The target was a DUF2312 domain-containing protein from Mesorhizobium.

Target sequence: MRLPAMSLQEDIGRVEQHIREIEQRIERQRAVITQAEENGLPTDGPSNFLWFLKETLSLSRDHLARLLADEFRARDS

Starting antibody Fv, numbered sequentially along each chain: VH: EVQLVQSGAEVKKPGESLKISCKGSGYFDDKQPIGWVRQMPGKGLEWMGIIFLKSSSSRYSPSFQGQVTISADKSITTAYLQWSSLKASDTAMYYCARILLSFEPAQMDLWGQGTLVTVSS VL: DIVMTQTPLSSPVTLGQPASISCRSSQSLLYDDGINGLSWLQQRPGQPPRLLIYEASNRASGVPDRFSGSGAGTDFTLKISRVEAEDVGVYYCMQGLQALPTFGGGTKVEIK

Predicted structure:
């Protein structure tokens, strides 16, 4: 489904919230890995998901940086 | 429309190399990772690995680690699956699928049409 | 790895009658935010798989409401309320929460 057009400010806010959510999931995933280690369970699965979350975070941060650069240029015009 | 378009069917002999492709077309968002899935004749689906196009970072299923190479060319929104030396047991249908980044549980919402690879003497 | 076990292997069904497919995982698929990381895929003969159900119970876009998913934790069910000819194919459950995805062995739905 195609979302309606959003203002640049609304896009920035949405991406910032998404980043916070990913950061929280990363912390929870680290706890999952620690608990698996303490219980003698395999950690390669949970570690792959942590890798997935970290890649997702990196892409989201790049997206935010792009949006913030666009906002700065709009303010200087 | 958004599509994953795979390269055409291949007929090969054991020992030959092969590289097949999966290209995002239409309004394809290259931030989303691509996964590769094998389906042997008459069998179920097997996850082979996943790659993020922008970083070229990948992870393999343990059964496929060291057996294939997954790579990407982000400039053309394309993922690759590659063998250095094919075996008859590599005869299968190979699918690529997009994995949604919006939520942590993986969802494969978009699938390529498949590439049939036949390896026989 | 998380092992996904489907039953039955084959489900011959009379047109218009219900079908029920079971999937059991070797570990809980409940994520720490309450979401179950279980998907159902449909593969019609000669076609690639398509997503039917995600997060155990949500229908993907364009999926008819005769398909429903239920369950939590380790036990999940896909139901087709009234099987139509176009529903012939193989159905797979898939986990994608805490590891690289793994698939169930598949359940063939066919008209008898």
């Amino acid at each position: 489904m195609r979302l309606p057009a959003m203002s640049l400010q609304e896009d920035i806010g949405r991406v910032e919230q998404h980043i916070r959510e990913i950061e929280q999931r990363i912390e929870r995933q680290r706890a999952v890995i620690t608990q698996a280690e303490e219980n003698g369970l395999p950690t390669d699965g949970p570690s792959n998901f942590l890798w997935f979350l970290k890649e997702t975070l990196s892409l989201s941060r790049d997206h935010l940086a792009r949006l913030l650069a666009d906002e700065f240029r709009a303010r200087d015009s | 429309e958004v599509q994953l378009v795979q390269s055409g069917a291949e007929v090969k002999k054991p020992g030959e190399s092969l590289k097949i492709s999966c290209k995002g077309s239409g309004y394809f968002d290259d931030k989303q990772p691509i996964g590769w899935v094998r389906q042997m004749p008459g069998k179920g689906l097997e996850w082979m690995g996943i790659i993020f196009l922008k970083s070229s970072s990948s992870r393999y299923s343990p059964s496929f680690q060291g057996q294939v190479t997954i790579s990407a060319d982000k400039s053309i929104t394309t993922a690759y699956l590659q063998w250095s030396s094919l075996k008859a047991s590599d005869t299968a249908m190979y699918y690529c699928a997009r994995i949604l980044l919006s939520f942590e549980p993986a969802q494969m919402d978009l699938w390529g049409q498949g590439t049939l690879v036949t390896v026989s003497s | 790895d998380i092992v996904m076990t489907q039953t039955p292997l084959s489900s011959p069904v009379t047109l218009g009658q219900p079908a029920s497919i079971s999937c059991r995982s070797s570990q809980s698929l409940l994520y720490d935010d309450g979401i179950n990381g279980l998907s159902w895929l449909q593969q019609r003969p000669g076609q690639p798989p398509r997503l039917l159900i995600y997060e155990a119970s949500n229908r993907a876009s364009g999926v008819p409401d005769r398909f429903s998913g239920s369950g939590a934790g380790t036990d999940f069910t896909l139901k087709i309320s009234r099987v139509e000819a176009e529903d012939v194919g193989v159905y797979y459950c898939m986990q994608g929460l805490q590891a690289l995805p793994t698939f169930g062995g598949g359940t063939k739905v066919e008209i008898k």

The effect of each substitution was inferred from how a structure prediction model rated the interface, so all structures and outcomes were computed rather than measured.

## Round 1: Heavy position 101

Heavy L101->Y, in CDR-H3, was predicted to be tolerated, with no clear gain or loss. The leucine had rested against target F52, and the tyrosine did the same. Elsewhere, heavy R59 picked up a hydrogen bond to target N48. The larger ring apparently offered this nonpolar patch little that leucine did not already supply, and the parent sequence stayed unchanged.

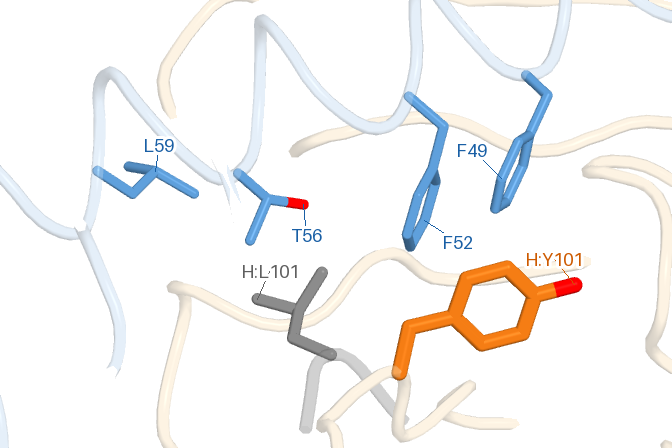
Heavy L101->Y, with the old side chain in gray, the new one in orange, and target F49, F52, T56 and L59 in blue. Only one of the repeated predictions is pictured each time, with dashes for its possible hydrogen bonds; the text counts only contacts that most of the models share.

## Round 2: Heavy 58 and 101, light 100

Heavy S58->G, heavy L101->Y and light L100->D together had a strongly negative predicted effect and were discarded. In the parent sequence, heavy S58 in CDR-H2 had only grazed target W51, as light L100 in CDR-L3 had grazed target N48. The variant could not be placed reliably on the target. Since the tyrosine had been tolerated alone, suspicion fell on the flexible glycine, the new negative charge or the combination, but such faint contacts did not explain the loss.

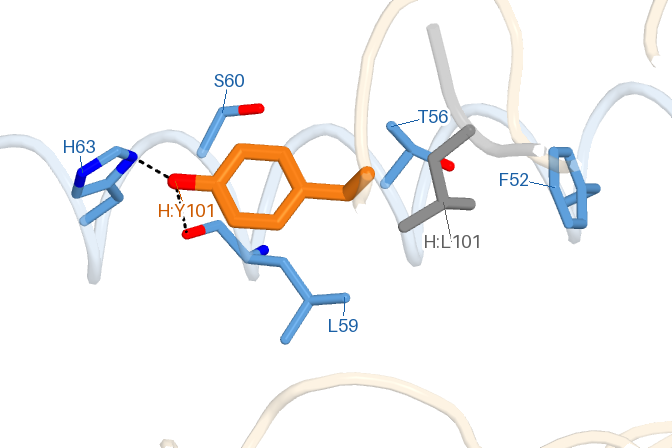
Heavy L101->Y beside target F52, T56, L59 and H63.

## Round 3: Heavy position 57

The variant carrying heavy S57->T was predicted to bind worse and was not kept. This CDR-H2 serine had hydrogen-bonded to target W51 and E55 while lying against the W51 ring. With threonine, no dependable binding arrangement emerged. Threonine retains the hydroxyl but adds a methyl branch, which may have crowded the site or turned the hydroxyl away from its partners.

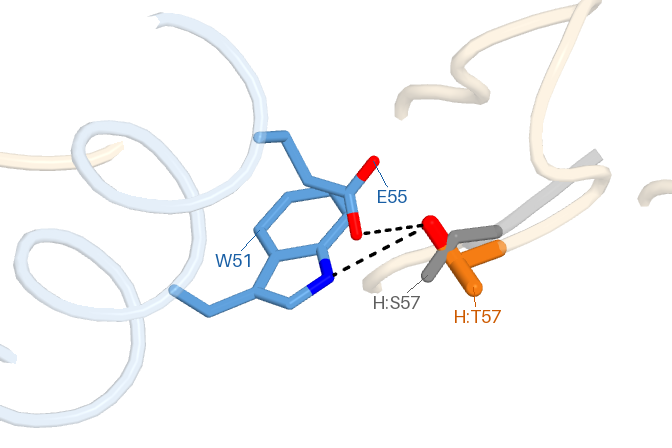
Heavy S57->T with target W51 and E55.

## Round 4: Heavy 52 and 105, light 33

Combining heavy F52->I, heavy P105->M and light D33->M was predicted to be severely damaging, so the parent sequence stood. Heavy F52 in CDR-H2 had nestled among target W51, F52, E55 and L59, and light D33 in CDR-L1 had formed a salt bridge with target R25. Heavy P105 in CDR-H3 had no consistent partner. The new complex was too uncertain to interpret. Losing a well-packed aromatic ring was a plausible cause, although this round could not separate the substitutions.

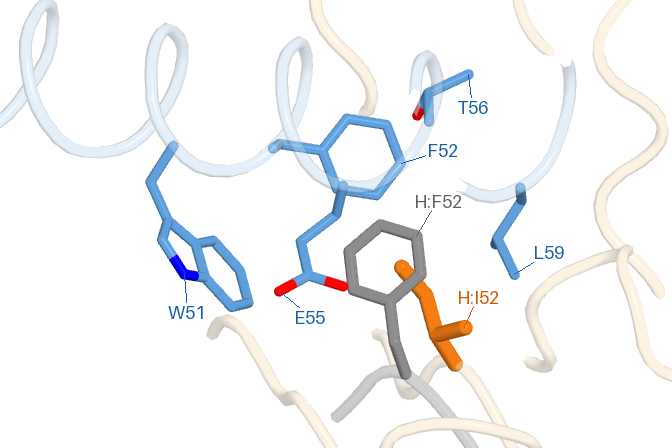
Heavy F52->I among target W51, F52, E55 and L59.

## Round 5: Heavy position 57 again

Heavy S57->G had a negative predicted effect and was set aside. Glycine removed the side chain that had engaged target W51 and E55, and the antibody's position became uncertain. With both a larger and a smaller residue faring worse, serine's compact shape and hydroxyl seemed well suited to this site in the parent sequence.

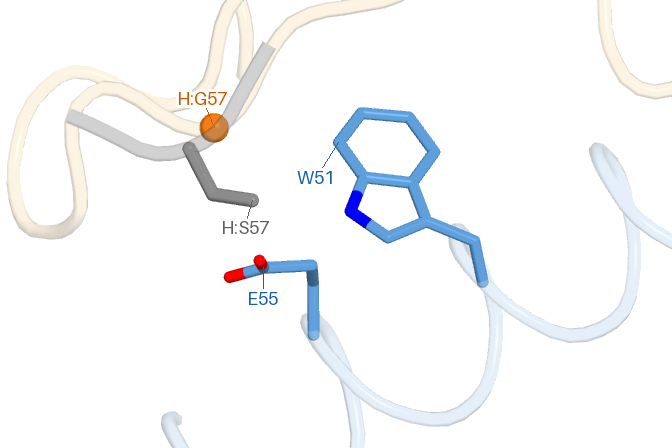
Heavy S57->G next to target W51 and E55.

## Round 6: Heavy 57, light 31 and 33

Heavy S57->G, joined by light Y31->F and light D33->P in CDR-L1, was predicted to bind about as well as the parent sequence, which was retained. The glycine only brushed target W51 and E55. Light F31 lacked the tyrosine's hydrogen bond to target R25 but still lay against R25 and F49. Light P33 gave up the salt bridge to R25, while light D32 left target R28 and paired with R25 instead.

The light-chain substitutions thus appeared to offset the glycine's cost, though neither could be credited alone. A substitution's effect could depend on the sequence around it.

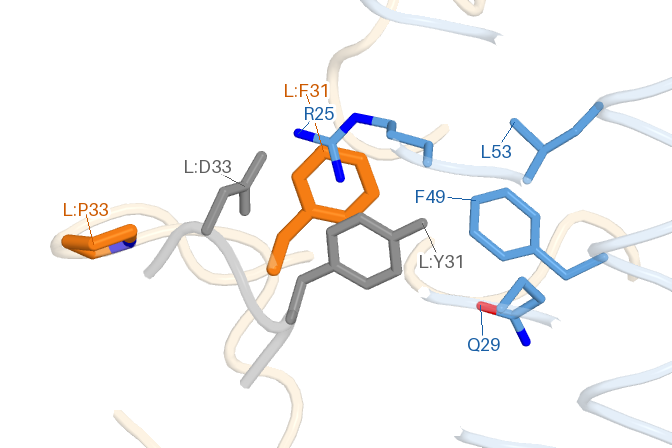
Light Y31->F and D33->P with target R25, Q29, F49 and L53.

## Round 7: Heavy position 55

With heavy S55->A in CDR-H2, the antibody was predicted to bind far worse, and the change was dropped. The serine had made a hydrogen bond to target E55, whereas the alanine variant had no trustworthy placement. Alanine is essentially serine without its hydroxyl, so the result suggested that a polar partner for this glutamate mattered greatly.

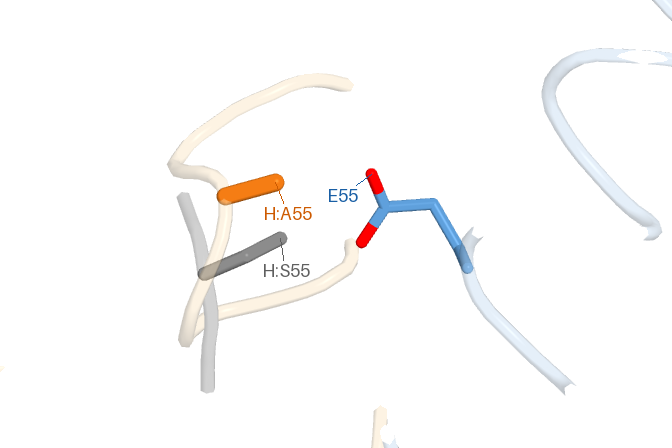
Heavy S55->A beside target E55.

## Round 8: Heavy position 105

The predicted effect of heavy P105->L was neutral, and the proline stayed. Neither residue held a lasting contact with the target, although light D32 gained a salt bridge to target R25. In this version of CDR-H3, position 105 probably contributed too little to the interface for the exchange to matter.

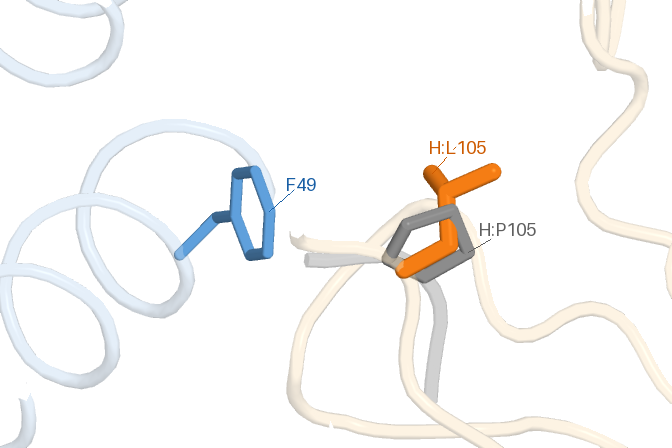
Heavy P105->L with target F49.

## Round 9: Heavy 55 and 59, light 96

Heavy S55->Y, heavy R59->H and light G96->L were predicted to be highly damaging as a set, and none was carried forward. They replaced the serine bonded to target E55, a CDR-H2 arginine lying against target W51, and a CDR-L3 glycine with no regular target contact. No reliable complex was obtained. Losing the small hydrogen-bonding residue at heavy 55 fitted the alanine result, but either of the other substitutions could have contributed.

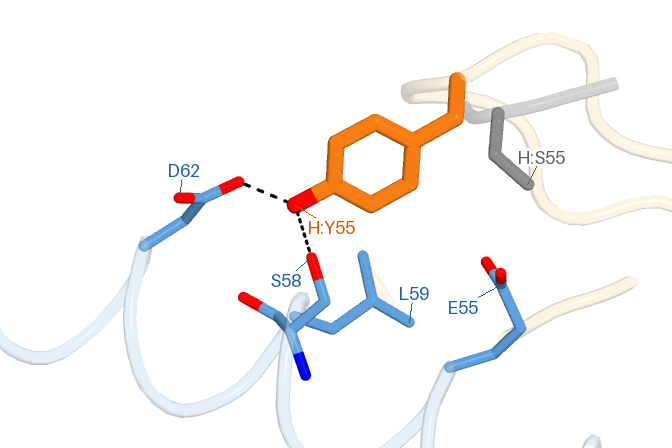
Heavy S55->Y near target E55, S58, L59 and D62.

## Round 10: Light position 32

Light D32->L was predicted to be tolerated but offered no advantage, leaving the parent sequence in place. The aspartate had leaned on target R28 and formed a salt bridge with it; leucine instead lay against target E21 and R25. The salt bridge from light D33 to target R25 also disappeared, as did the contact between heavy P33 and target F52. New packing may have balanced these losses, suggesting that the CDR-L1 salt bridges were replaceable.

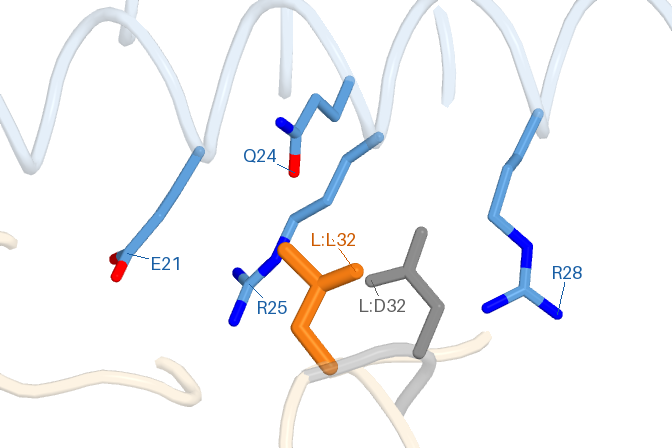
Light D32->L, with the old binder laid onto the new pose, near target E21, Q24, R25 and R28.

## Round 11: Heavy position 52

Heavy F52->W had a large negative predicted effect and was rejected. Phenylalanine had fitted against target W51, F52, E55 and L59, but tryptophan left the binding arrangement unresolved. An aromatic side chain was evidently not enough, and the bulkier indole probably did not fit. A need for phenylalanine's particular shape was also consistent with the isoleucine-containing variant in round 4.

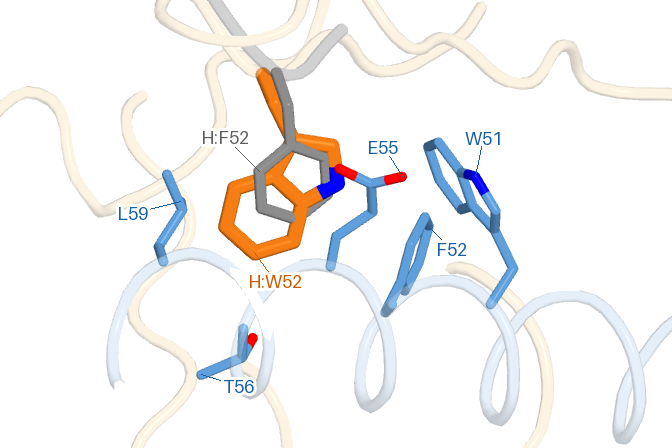
Heavy F52->W among target W51, F52, E55 and L59.

## Round 12: Heavy 102 and 104, light 35

Heavy S102->T and E104->P in CDR-H3, with light I35->R in CDR-L1, produced a design predicted to bind far better, which became the parent sequence. The new residues' own contacts did not explain the gain. Heavy 102 had no stable contact before or after, and heavy P104 lost the glutamate's faint contacts with target R25 and F52. Light I35 had skimmed target R25, whereas R35 put a potentially repulsive positive charge near it.

Nearby, however, heavy P105 now settled against target F49 and F52, while heavy P33 lost contact with target F52. Proline and branched threonine both restrict the backbone, so they may have shaped CDR-H3 to meet this aromatic surface. No substitution was tested alone, so the credit belonged to the set.

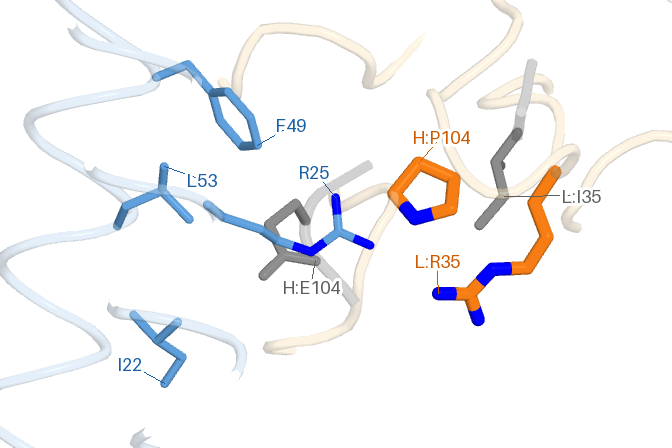
Heavy E104->P and light I35->R with target I22, R25, F49 and L53.

## Round 13: Heavy position 103

Heavy F103->G was predicted to be damaging and was not adopted. In the new parent sequence, this CDR-H3 phenylalanine had reached across target I22, R25, F49, F52, L53 and T56. Glycine maintained none of those contacts, and a new one between light A99 and target N48 did not make up the difference. The ring likely served to cover a broad, mostly hydrophobic patch on the target's helices, and glycine may also have loosened the loop.

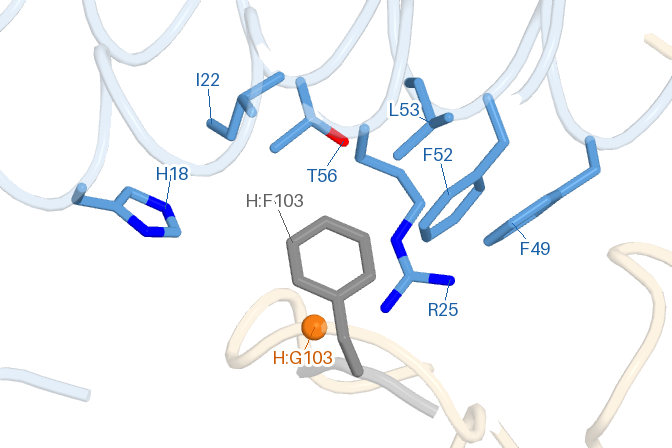
Heavy F103->G with target I22, R25, F49, F52, L53 and T56.

## Round 14: Light position 31

On its own, light Y31->F was predicted to be advantageous, and it entered the parent sequence. The tyrosine had hydrogen-bonded to target R25 in the starting design, but by this stage it made only glancing contact with target R25 and F49. Phenylalanine packed against both. Removing a hydroxyl that no longer held that bond may have let the ring sit closer. The gain also made this substitution a plausible source of the compensation in round 6.

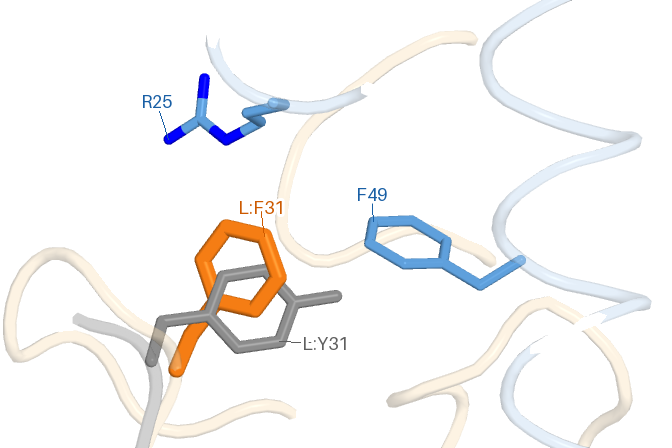
Light Y31->F beside target R25 and F49.

## Round 15: Heavy position 31

Heavy K31->S, in CDR-H1, left predicted binding essentially unchanged, so the lysine remained. It had touched target L59 while holding its positive charge near target R66. Serine preserved the L59 contact and removed the like-charge pairing. The lack of benefit suggested that any repulsion there had been mild.

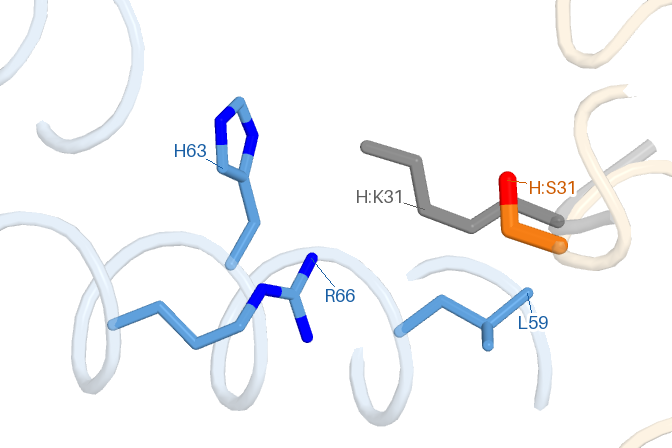
Heavy K31->S near target L59, H63 and R66.

## The final design

The best design came from round 14 and carried heavy S102->T, heavy E104->P, light Y31->F and light I35->R. It was predicted to bind far better than the starting antibody, with moderate confidence in the modelled interface.

Final sequence: VH: EVQLVQSGAEVKKPGESLKISCKGSGYFDDKQPIGWVRQMPGKGLEWMGIIFLKSSSSRYSPSFQGQVTISADKSITTAYLQWSSLKASDTAMYYCARILLTFPPAQMDLWGQGTLVTVSS VL: DIVMTQTPLSSPVTLGQPASISCRSSQSLLFDDGRNGLSWLQQRPGQPPRLLIYEASNRASGVPDRFSGSGAGTDFTLKISRVEAEDVGVYYCMQGLQALPTFGGGTKVEIK

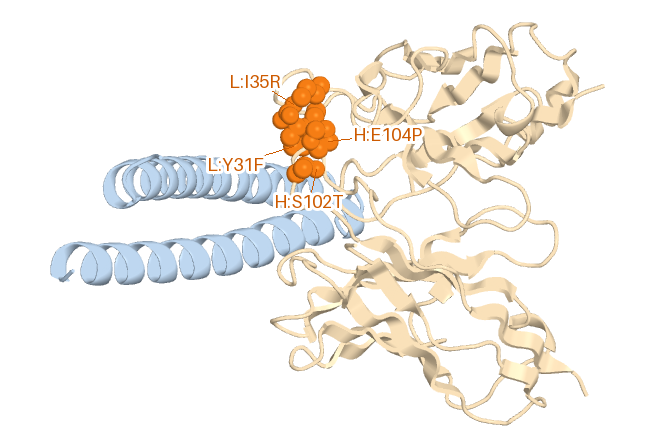
The whole final complex, with the target in pale blue, the binder in pale orange and side chains that differ from the start as orange spheres.

The predictions favored well-fitted nonpolar side chains over the helical surface around target F49, W51 and F52. Phenylalanine was preferred at heavy 52, heavy 103 and light 31, with supporting contacts from heavy I50, L101 and P105. They also favored small hydroxyl-bearing residues in CDR-H2: serine at heavy 55 for target E55, and serine at heavy 57 for target W51 and E55. Heavy T102, heavy P104 and light R35 were best kept together, since their large benefit was seen only as a group.

Charge pairing appeared more negotiable. Light D32 and D33 complemented the patch formed by target R25 and R28, yet each was replaced in a tolerated variant, and removing the charge at heavy 31 gained nothing. The changes to avoid, by these predictions, were enlarging heavy F52, stripping the ring from heavy F103, removing the hydroxyl from heavy S55, and replacing heavy S57 without compensation elsewhere.